A surface that mixes aromatic and aliphatic side chains with amides and charged groups poses two problems at once: a binder has to cover the nonpolar patches while giving partners to the polar groups that it shields from water. The site studied here, on a CHAP domain-containing protein from Sphingobacterium, was of this kind, and the binder was a nanobody. All structures and effects on binding were predicted by computation, and none was measured in a laboratory.

Target sequence: MATVHYLFFGIFSMALLFAGRFSDYTLIRREFTKDRYELASGHGKPEKFTAQQKVRSAIVDIAVAEIGVSEMTGNNDGRRVEEYLAYTGLGKGYAWCAAFVSWSFSRAGLSFPRNAWSPALFPMARRYTKLQIRRGEVRPADLFALYNQKLGRIDHVGIVRNSDDKYILTVEGNVENRVLSKRRALVTIYAFANWLD

Starting nanobody: DVQLVESGGGLVQAGGSLRLSCAASGFTFSDSIMYWGRQAPGKGREWVSGIEPKLLTAAYAKSVKGRFTISRDNAKNTLYLQMNNLKPEDTALYYCARLGPKGSDSDYWGQGTQVTVSS

In silico complex, binder last:
């Protein structure tokens, strides 16, 4: 493993960790060859699991950094809103909650989801079951959907920041013409989806 | 004025196929997300399939995935739904819809075309 293999975290992780850190991780590189990493305890988790947690955190951080982005005129417009829409192949004037989700994932280096139509972000293969939800298996960077009975479809999507047995904390686009965070009662959520497994 | 005119419905035996068309006018079709919905007798509306204008990524409801194919021809302002292996539970009024530009409550629907699948 080239010394290189954590280098992809390096550029931004170095900037962030540089403030707080070299000491914590420097010693425990290389573990494959065993051990060494001994060695920090939180670092005993499987490498795949830890890497996913970092990607989930990146997605959430990227989305949260957009809080306060708003439409220019209230007609689904404005430079940043149009940037979200353009990633999904649309111009201004369209509902942009799913485009914001798609854009946020792309900024974290992921090619999917990429769709401005919110039902498309909830294919059955990616949905959590009711049992998984009751067990608290929904994680940060999972998606949530709201259903519109009049339309007969999902019409809103956002990103989960965290959850408990009664509420989720979110970050969402196209709410009150902006990106914002909400606390939503779990009972109001139609579905959750996992794009990272 | 926005117009969506569906055609291609009819009576078909279970296991059969139909191709629905939707002629669109009065808006920029090539910039719009389009979808098909349906409403069975005594039931609420449900979405069937949708497709983006530029990336052409399609999405399907679970009940139709693998059997139905949505497509569009932006040069002809036409949306299509190829329906294969039809089942009696696919019997419904099928309608073409344009996703509303201001939000979900502004979707526009056509009048619909009836599809009836006999046993």
């Amino acid at each position: 493993m080239a010394t290189v293999h954590y280098l992809f975290f390096g550029i931004f992780s170095m900037a962030l960790l540089f403030a707080g850190r070299f000491s914590d991780y420097t010693l425990i590189r290389r573990e494959f060859t065993k051990d060494r990493y001994e060695l920090a305890s939180g670092h005993g988790k499987p490498e795949k699991f830890t890497a996913q947690q970092k990607v989930r955190s990146a997605i959430v951080d990227i989305a949260v950094a957009e809080i306060g982005v708003s439409e220019m005129t209230g007609n689904n417009d404005g430079r940043r809103v149009e940037e979200y829409l353009a990633y999904t192949g649309l111009g201004k004037g369209y509902a942009w909650c799913a485009a914001f989700v798609s854009w946020s994932f792309s900024r974290a280096g992921l090619s999917f989801p990429r769709n401005a139509w919110s039902p498309a972000l909830f294919p059955m293969a990616r949905r959590y079951t009711k049992l998984q939800i009751r067990r608290g298996e929904v994680r940060p960077a999972d998606l949530f959907a709201l259903y519109n009975q009049k339309l007969g479809r999902i019409d809103h999507v956002g990103i989960v920041r965290n959850s408990d047995d009664k509420y989720i904390l979110t970050v969402e686009g196209n709410v009150e013409n902006r990106v914002l965070s909400k606390r939503r009662a779990l009972v109001t959520i139609y579905a959750f989806a996992n794009w990272l497994d | 004025d926005v117009q969506l005119v569906e055609s291609g419905g009819g009576l078909v035996q279970a296991g059969g196929s139909l191709r629905l068309s939707c002629a669109a006018s009065g808006f920029t079709f090539s910039d719009s997300i389009m979808y098909w919905g349906r409403q069975a007798p005594g039931k609420g509306r449900e979405w069937v399939s949708g497709i983006e204008p530029k990336l052409l990524t399609a999405a399907y409801a679970k009940s139709v995935k693998g059997r139905f194919t949505i497509s569009r021809d932006n040069a002809k302002n036409t949306l299509y739904l190829q329906m294969n292996n039809l089942k009696p539970e696919d019997t419904a009024l099928y309608y073409c819809a344009r996703l509303g530009p201001k939000g979900s409550d502004s979707d526009y629907w056509g009048q619909g075309t009836q599809v009836t699948v006999s046993s």

Residues were numbered sequentially along each chain, without an antibody scheme. Each step changed the current lead, initially the starting nanobody.

The first step changed D to L at position 105 in CDR3, where aspartate had hydrogen-bonded to target N148. Predicted affinity fell. No reliable binding arrangement emerged, but leucine cannot make that side-chain bond, and its loss was a plausible cause.

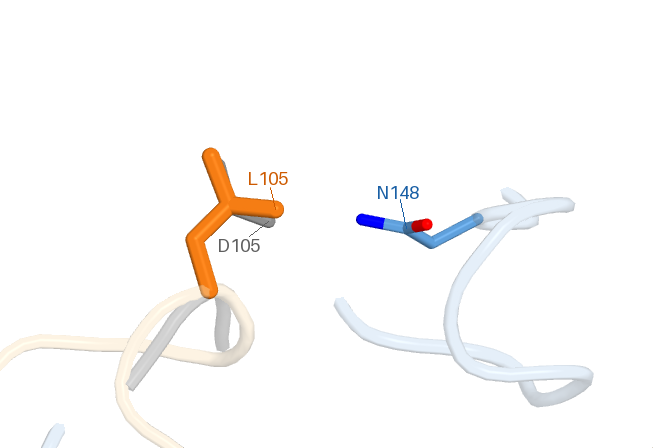
D to L at position 105, with the old side chain in gray, the new one in orange and target N148 in blue. Only one of the repeated predictions is pictured each time, with dashes for its possible hydrogen bonds; the text goes by what most predictions agree on, which may be fewer bonds.

The second step combined D to F at position 31 in CDR1 with E to Q at position 52 in CDR2. The backbone of D31 had hydrogen-bonded to target Y94, while E52 had rested against and hydrogen-bonded to target N115. The pair was predicted to stabilize the complex greatly and entered the current lead. F31 kept the backbone bond, and Q52, still against N115, bonded to the backbone of target R114 and A116. Unlike a carboxylate, an amide can donate hydrogen bonds to backbone carbonyls, which may have helped, although neither change was tested alone.

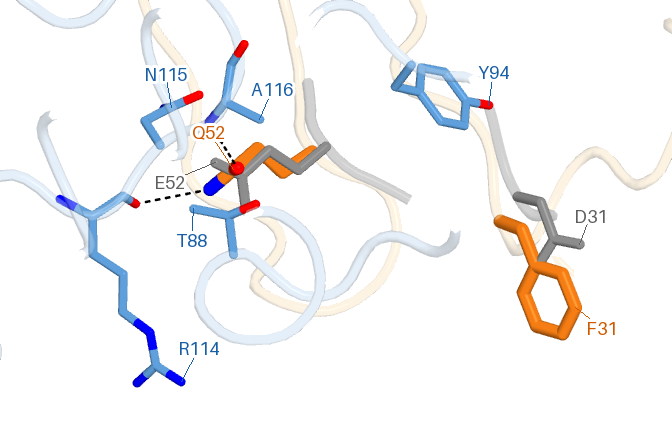
E to Q at position 52 and D to F at position 31, with target T88, Y94, R114, N115 and A116.

Next came L to E at position 99 in CDR3, where leucine had lain against target W117. Predicted affinity rose, and the change was carried forward. E99 only grazed target A95, W117 and R153, while binder F31 now leaned on target Y94. A negative charge near R153 may have been favorable, though such faint contacts did not settle the reason.

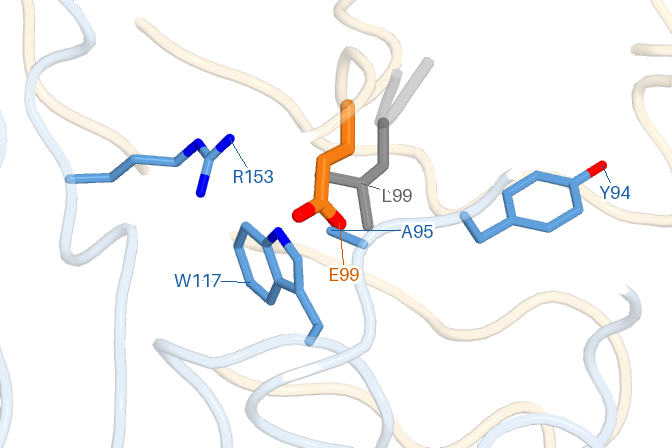
L to E at position 99, with target Y94, A95, W117 and R153.

The fourth step changed S to Y at position 32 in CDR1, whose serine had scarcely reached target Y94. This was predicted to be harmless but no improvement, and it was not kept. Y32 packed against Y94 and binder E99 formed a salt bridge with target R153, but binder F31 lost its packing on Y94. One aromatic contact had apparently replaced another.

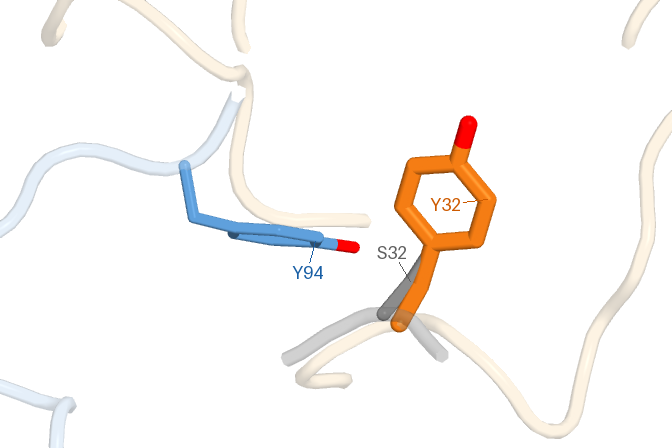
S to Y at position 32, beside target Y94.

In CDR3, K to F at position 102 replaced a lysine that had rested on target N174. The change was predicted to destabilize the complex severely and was discarded. The variant could not be placed with confidence, but a rigid, uncharged ring may have suited these polar surroundings less than a flexible, charged chain.

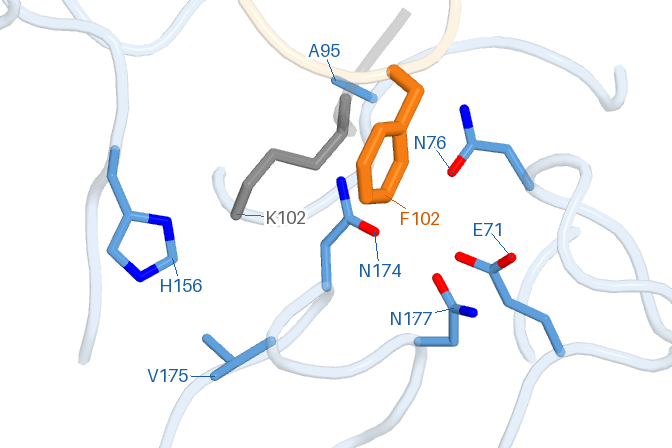
K to F at position 102, with target residues including E71, N76, H156 and N174.

The sixth step paired S to W at position 32 with L to Q at position 55 in CDR2. S32 had brushed target Y94, and L55 had packed against target T88 and R114. Predicted affinity fell sharply, and the current lead stood. With no dependable structure, the cause remained open: tryptophan might have been too bulky where tyrosine had fitted, or glutamine might have given up useful nonpolar packing.

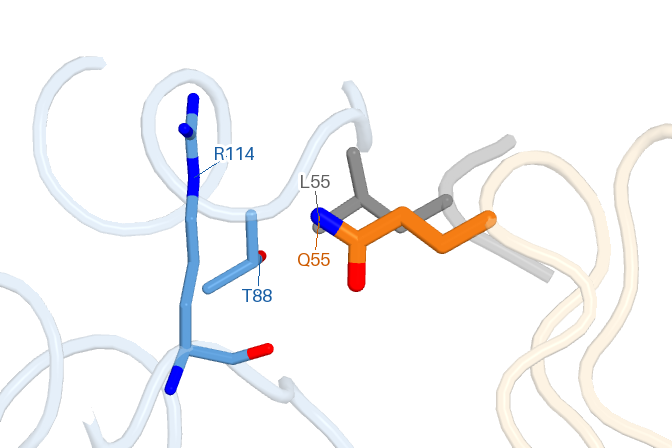
L to Q at position 55, with target T88 and R114.

A charge reversal followed, D to R at position 107 in CDR3, where aspartate had touched target L151 and formed a salt bridge with target R153. Predicted affinity was essentially unchanged, so the change was not adopted. R107 made no lasting contact with the target, but binder E99 took up a salt bridge with R153, which probably compensated.

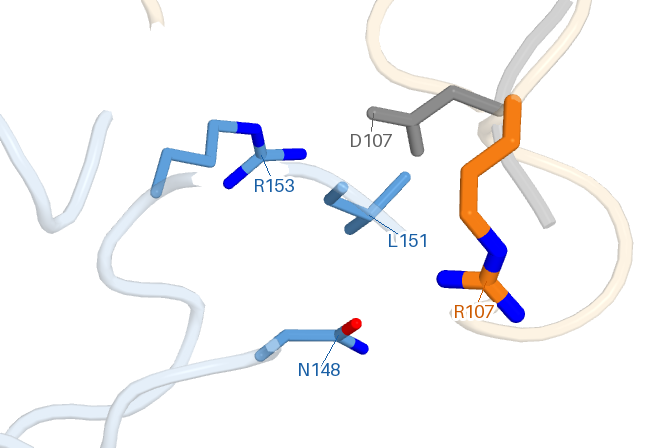
D to R at position 107, with target N148, L151 and R153.

The eighth step changed Y to N at position 35 in CDR1, where tyrosine had lain against target W117 and R153. It was predicted to be very harmful and was dropped. The modelled complex was too uncertain to read, but the short amide probably could not replace a broad ring packed against an indole and an arginine.

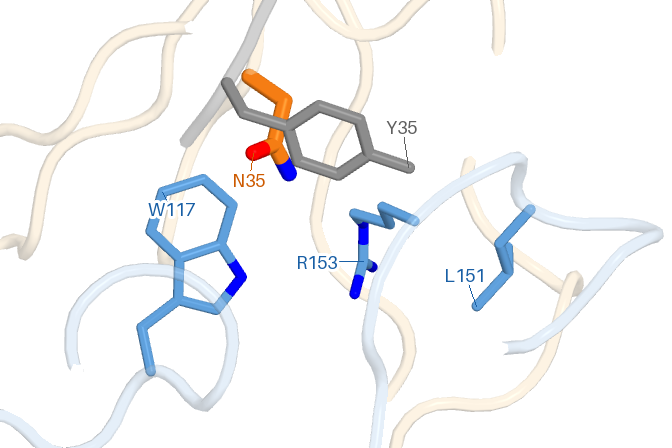
Y to N at position 35, with target W117, L151 and R153.

Then came S to D at position 106 in CDR3, whose serine had only glancing contact with target L151. The change was predicted to destabilize the complex and was set aside. D106 found no steady partner, and binder framework residue W109 lost its packing on L151. A third consecutive carboxylate, between binder D105 and D107, may have shifted the base of the loop.

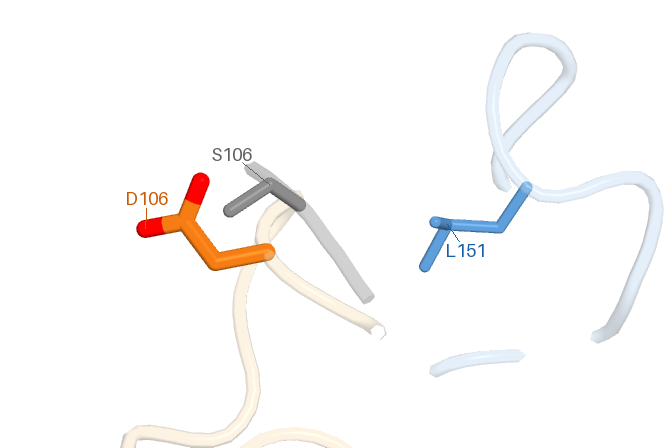
S to D at position 106, beside target L151.

The tenth step changed K to T at position 102, again replacing the lysine that lay against target N174. Predicted affinity fell steeply, and the lysine stayed. No trustworthy arrangement was found. Since a small polar residue had now fared poorly as well as a large aromatic one, loss of lysine's reach or charge seemed a likelier cause than crowding alone.

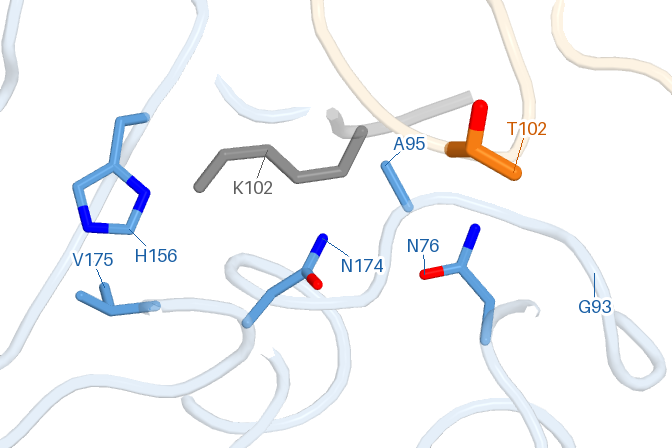
K to T at position 102, with the variant laid onto the earlier design's pose near target N76, A95, H156 and N174.

The next change was F to G at position 31, where phenylalanine had both packed against target Y94 and bonded to it through the backbone. It was predicted to be helpful, and this variant became the current lead. G31 retained the hydrogen bond without the packing, so the ring was evidently dispensable. Glycine may have let the loop sit more comfortably, but the contacts did not explain the gain.

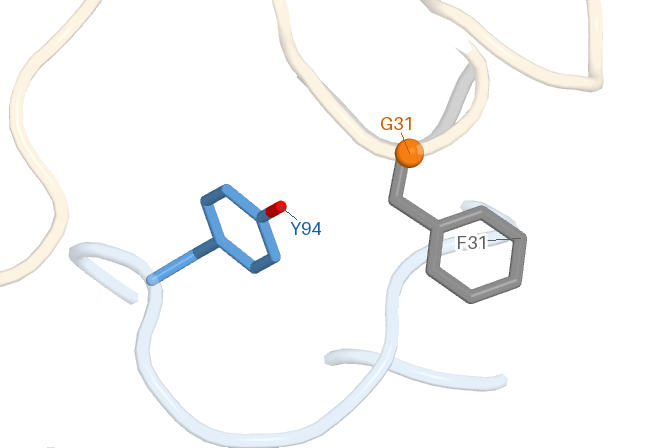
F to G at position 31, beside target Y94.

On this new background, the twelfth step repeated Y to N at position 35, whose ring still lay against target W117 and R153. Once more the change was predicted to destabilize the complex greatly, and it was rejected. The binding arrangement was again uncertain, supporting the inference that tyrosine's packing mattered in both backgrounds.

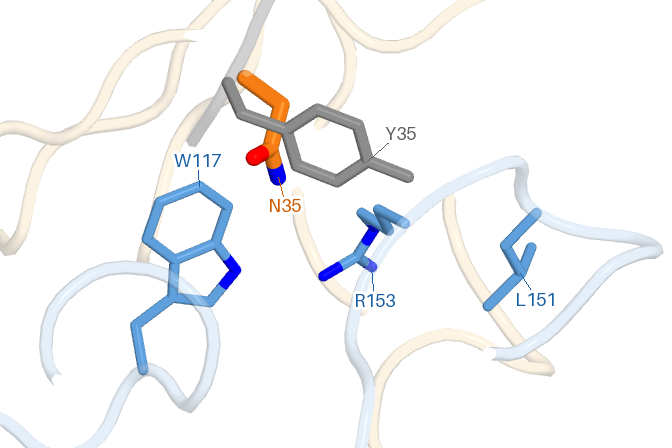
Y to N at position 35 in the G31 background, with target W117, L151 and R153.

The thirteenth step joined G to R at position 31 with K to A at position 102. G31 had made its backbone bond to target Y94, while K102 by now only skimmed target N75 and N76. Predicted affinity fell, and neither change was kept. R31 preserved the backbone bond, A102 settled against target A95, and binder Q52 gained a bond to the backbone of target T88. Binder E99 gained a salt bridge with target R153 but lost a hydrogen bond that it made to target W117 in the current lead. That exchange, or the removal of lysine or glycine, could have been responsible.

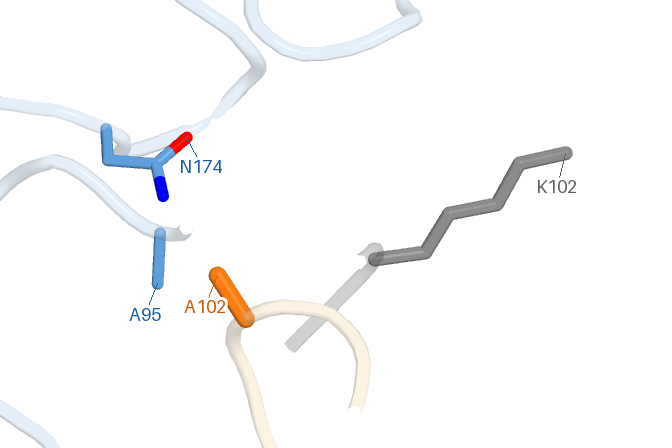
K to A at position 102, with the old binder laid onto the new pose near target A95 and N174.

Another pair followed, Y to R at position 35 and Q to E at position 52. Y35 had packed against target W117 and R153, while Q52 had touched target N115 and bonded to the backbone of target A116. Together the changes were predicted to be very harmful and were discarded. No reliable structure resulted. Arginine may have been repelled by R153, and glutamate lacked the amide donor, but their effects could not be separated.

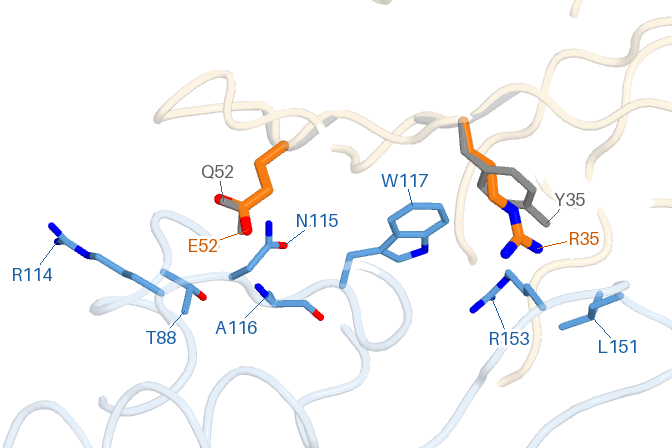
Y to R at position 35 and Q to E at position 52, with the variant laid onto the earlier design's pose near target N115, A116, W117 and R153.

The fifteenth step changed P to I at position 101 in CDR3, where proline's backbone had hydrogen-bonded to target N76. Predicted affinity held about level, and the current lead was retained. I101 instead packed against target G93 and Y94, while binder E99 lost its bond to target W117. The added packing perhaps offset the lost polar contacts.

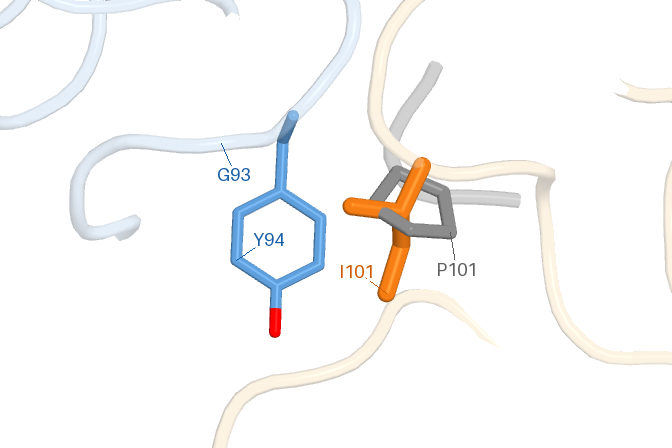
P to I at position 101, with target G93 and Y94.

The best design overall was therefore that of the eleventh step, with a predicted affinity far above the start and a confidently modelled interface. Its net changes were D to G at position 31, E to Q at position 52 and L to E at position 99.

Final nanobody: DVQLVESGGGLVQAGGSLRLSCAASGFTFSGSIMYWGRQAPGKGREWVSGIQPKLLTAAYAKSVKGRFTISRDNAKNTLYLQMNNLKPEDTALYYCAREGPKGSDSDYWGQGTQVTVSS

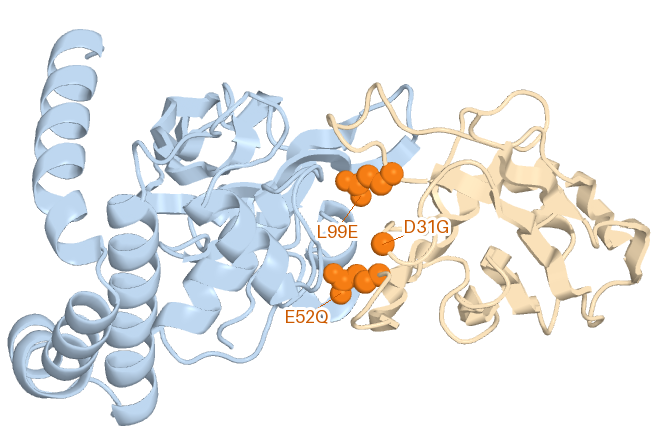
The whole final complex, with the target in pale blue, the binder in pale orange and the side chains that differ from the start as orange spheres.

Taken together, the predictions favored a binder that surrounded target W117 with I33, Y35, W47 and A59, with the two aromatics also lying against target R153, and that covered target L151 with R45, D107 and W109. Of these, only positions 35 and 107 were varied. Around this core they favored glutamate over leucine at 99, glycine over phenylalanine at 31, lysine at 102 and a hydrogen-bonding aspartate at 105. An amide at 52 and an aliphatic residue at 55 also appeared suitable, on the evidence of paired changes only. The salt bridge from position 107 seemed replaceable when E99 could supply another, and extra packing on target Y94 from 32 or 101 brought no gain. The predictions argued against removing the ring at 35, replacing the lysine at 102, putting leucine at 105 or adding a further acid at 106.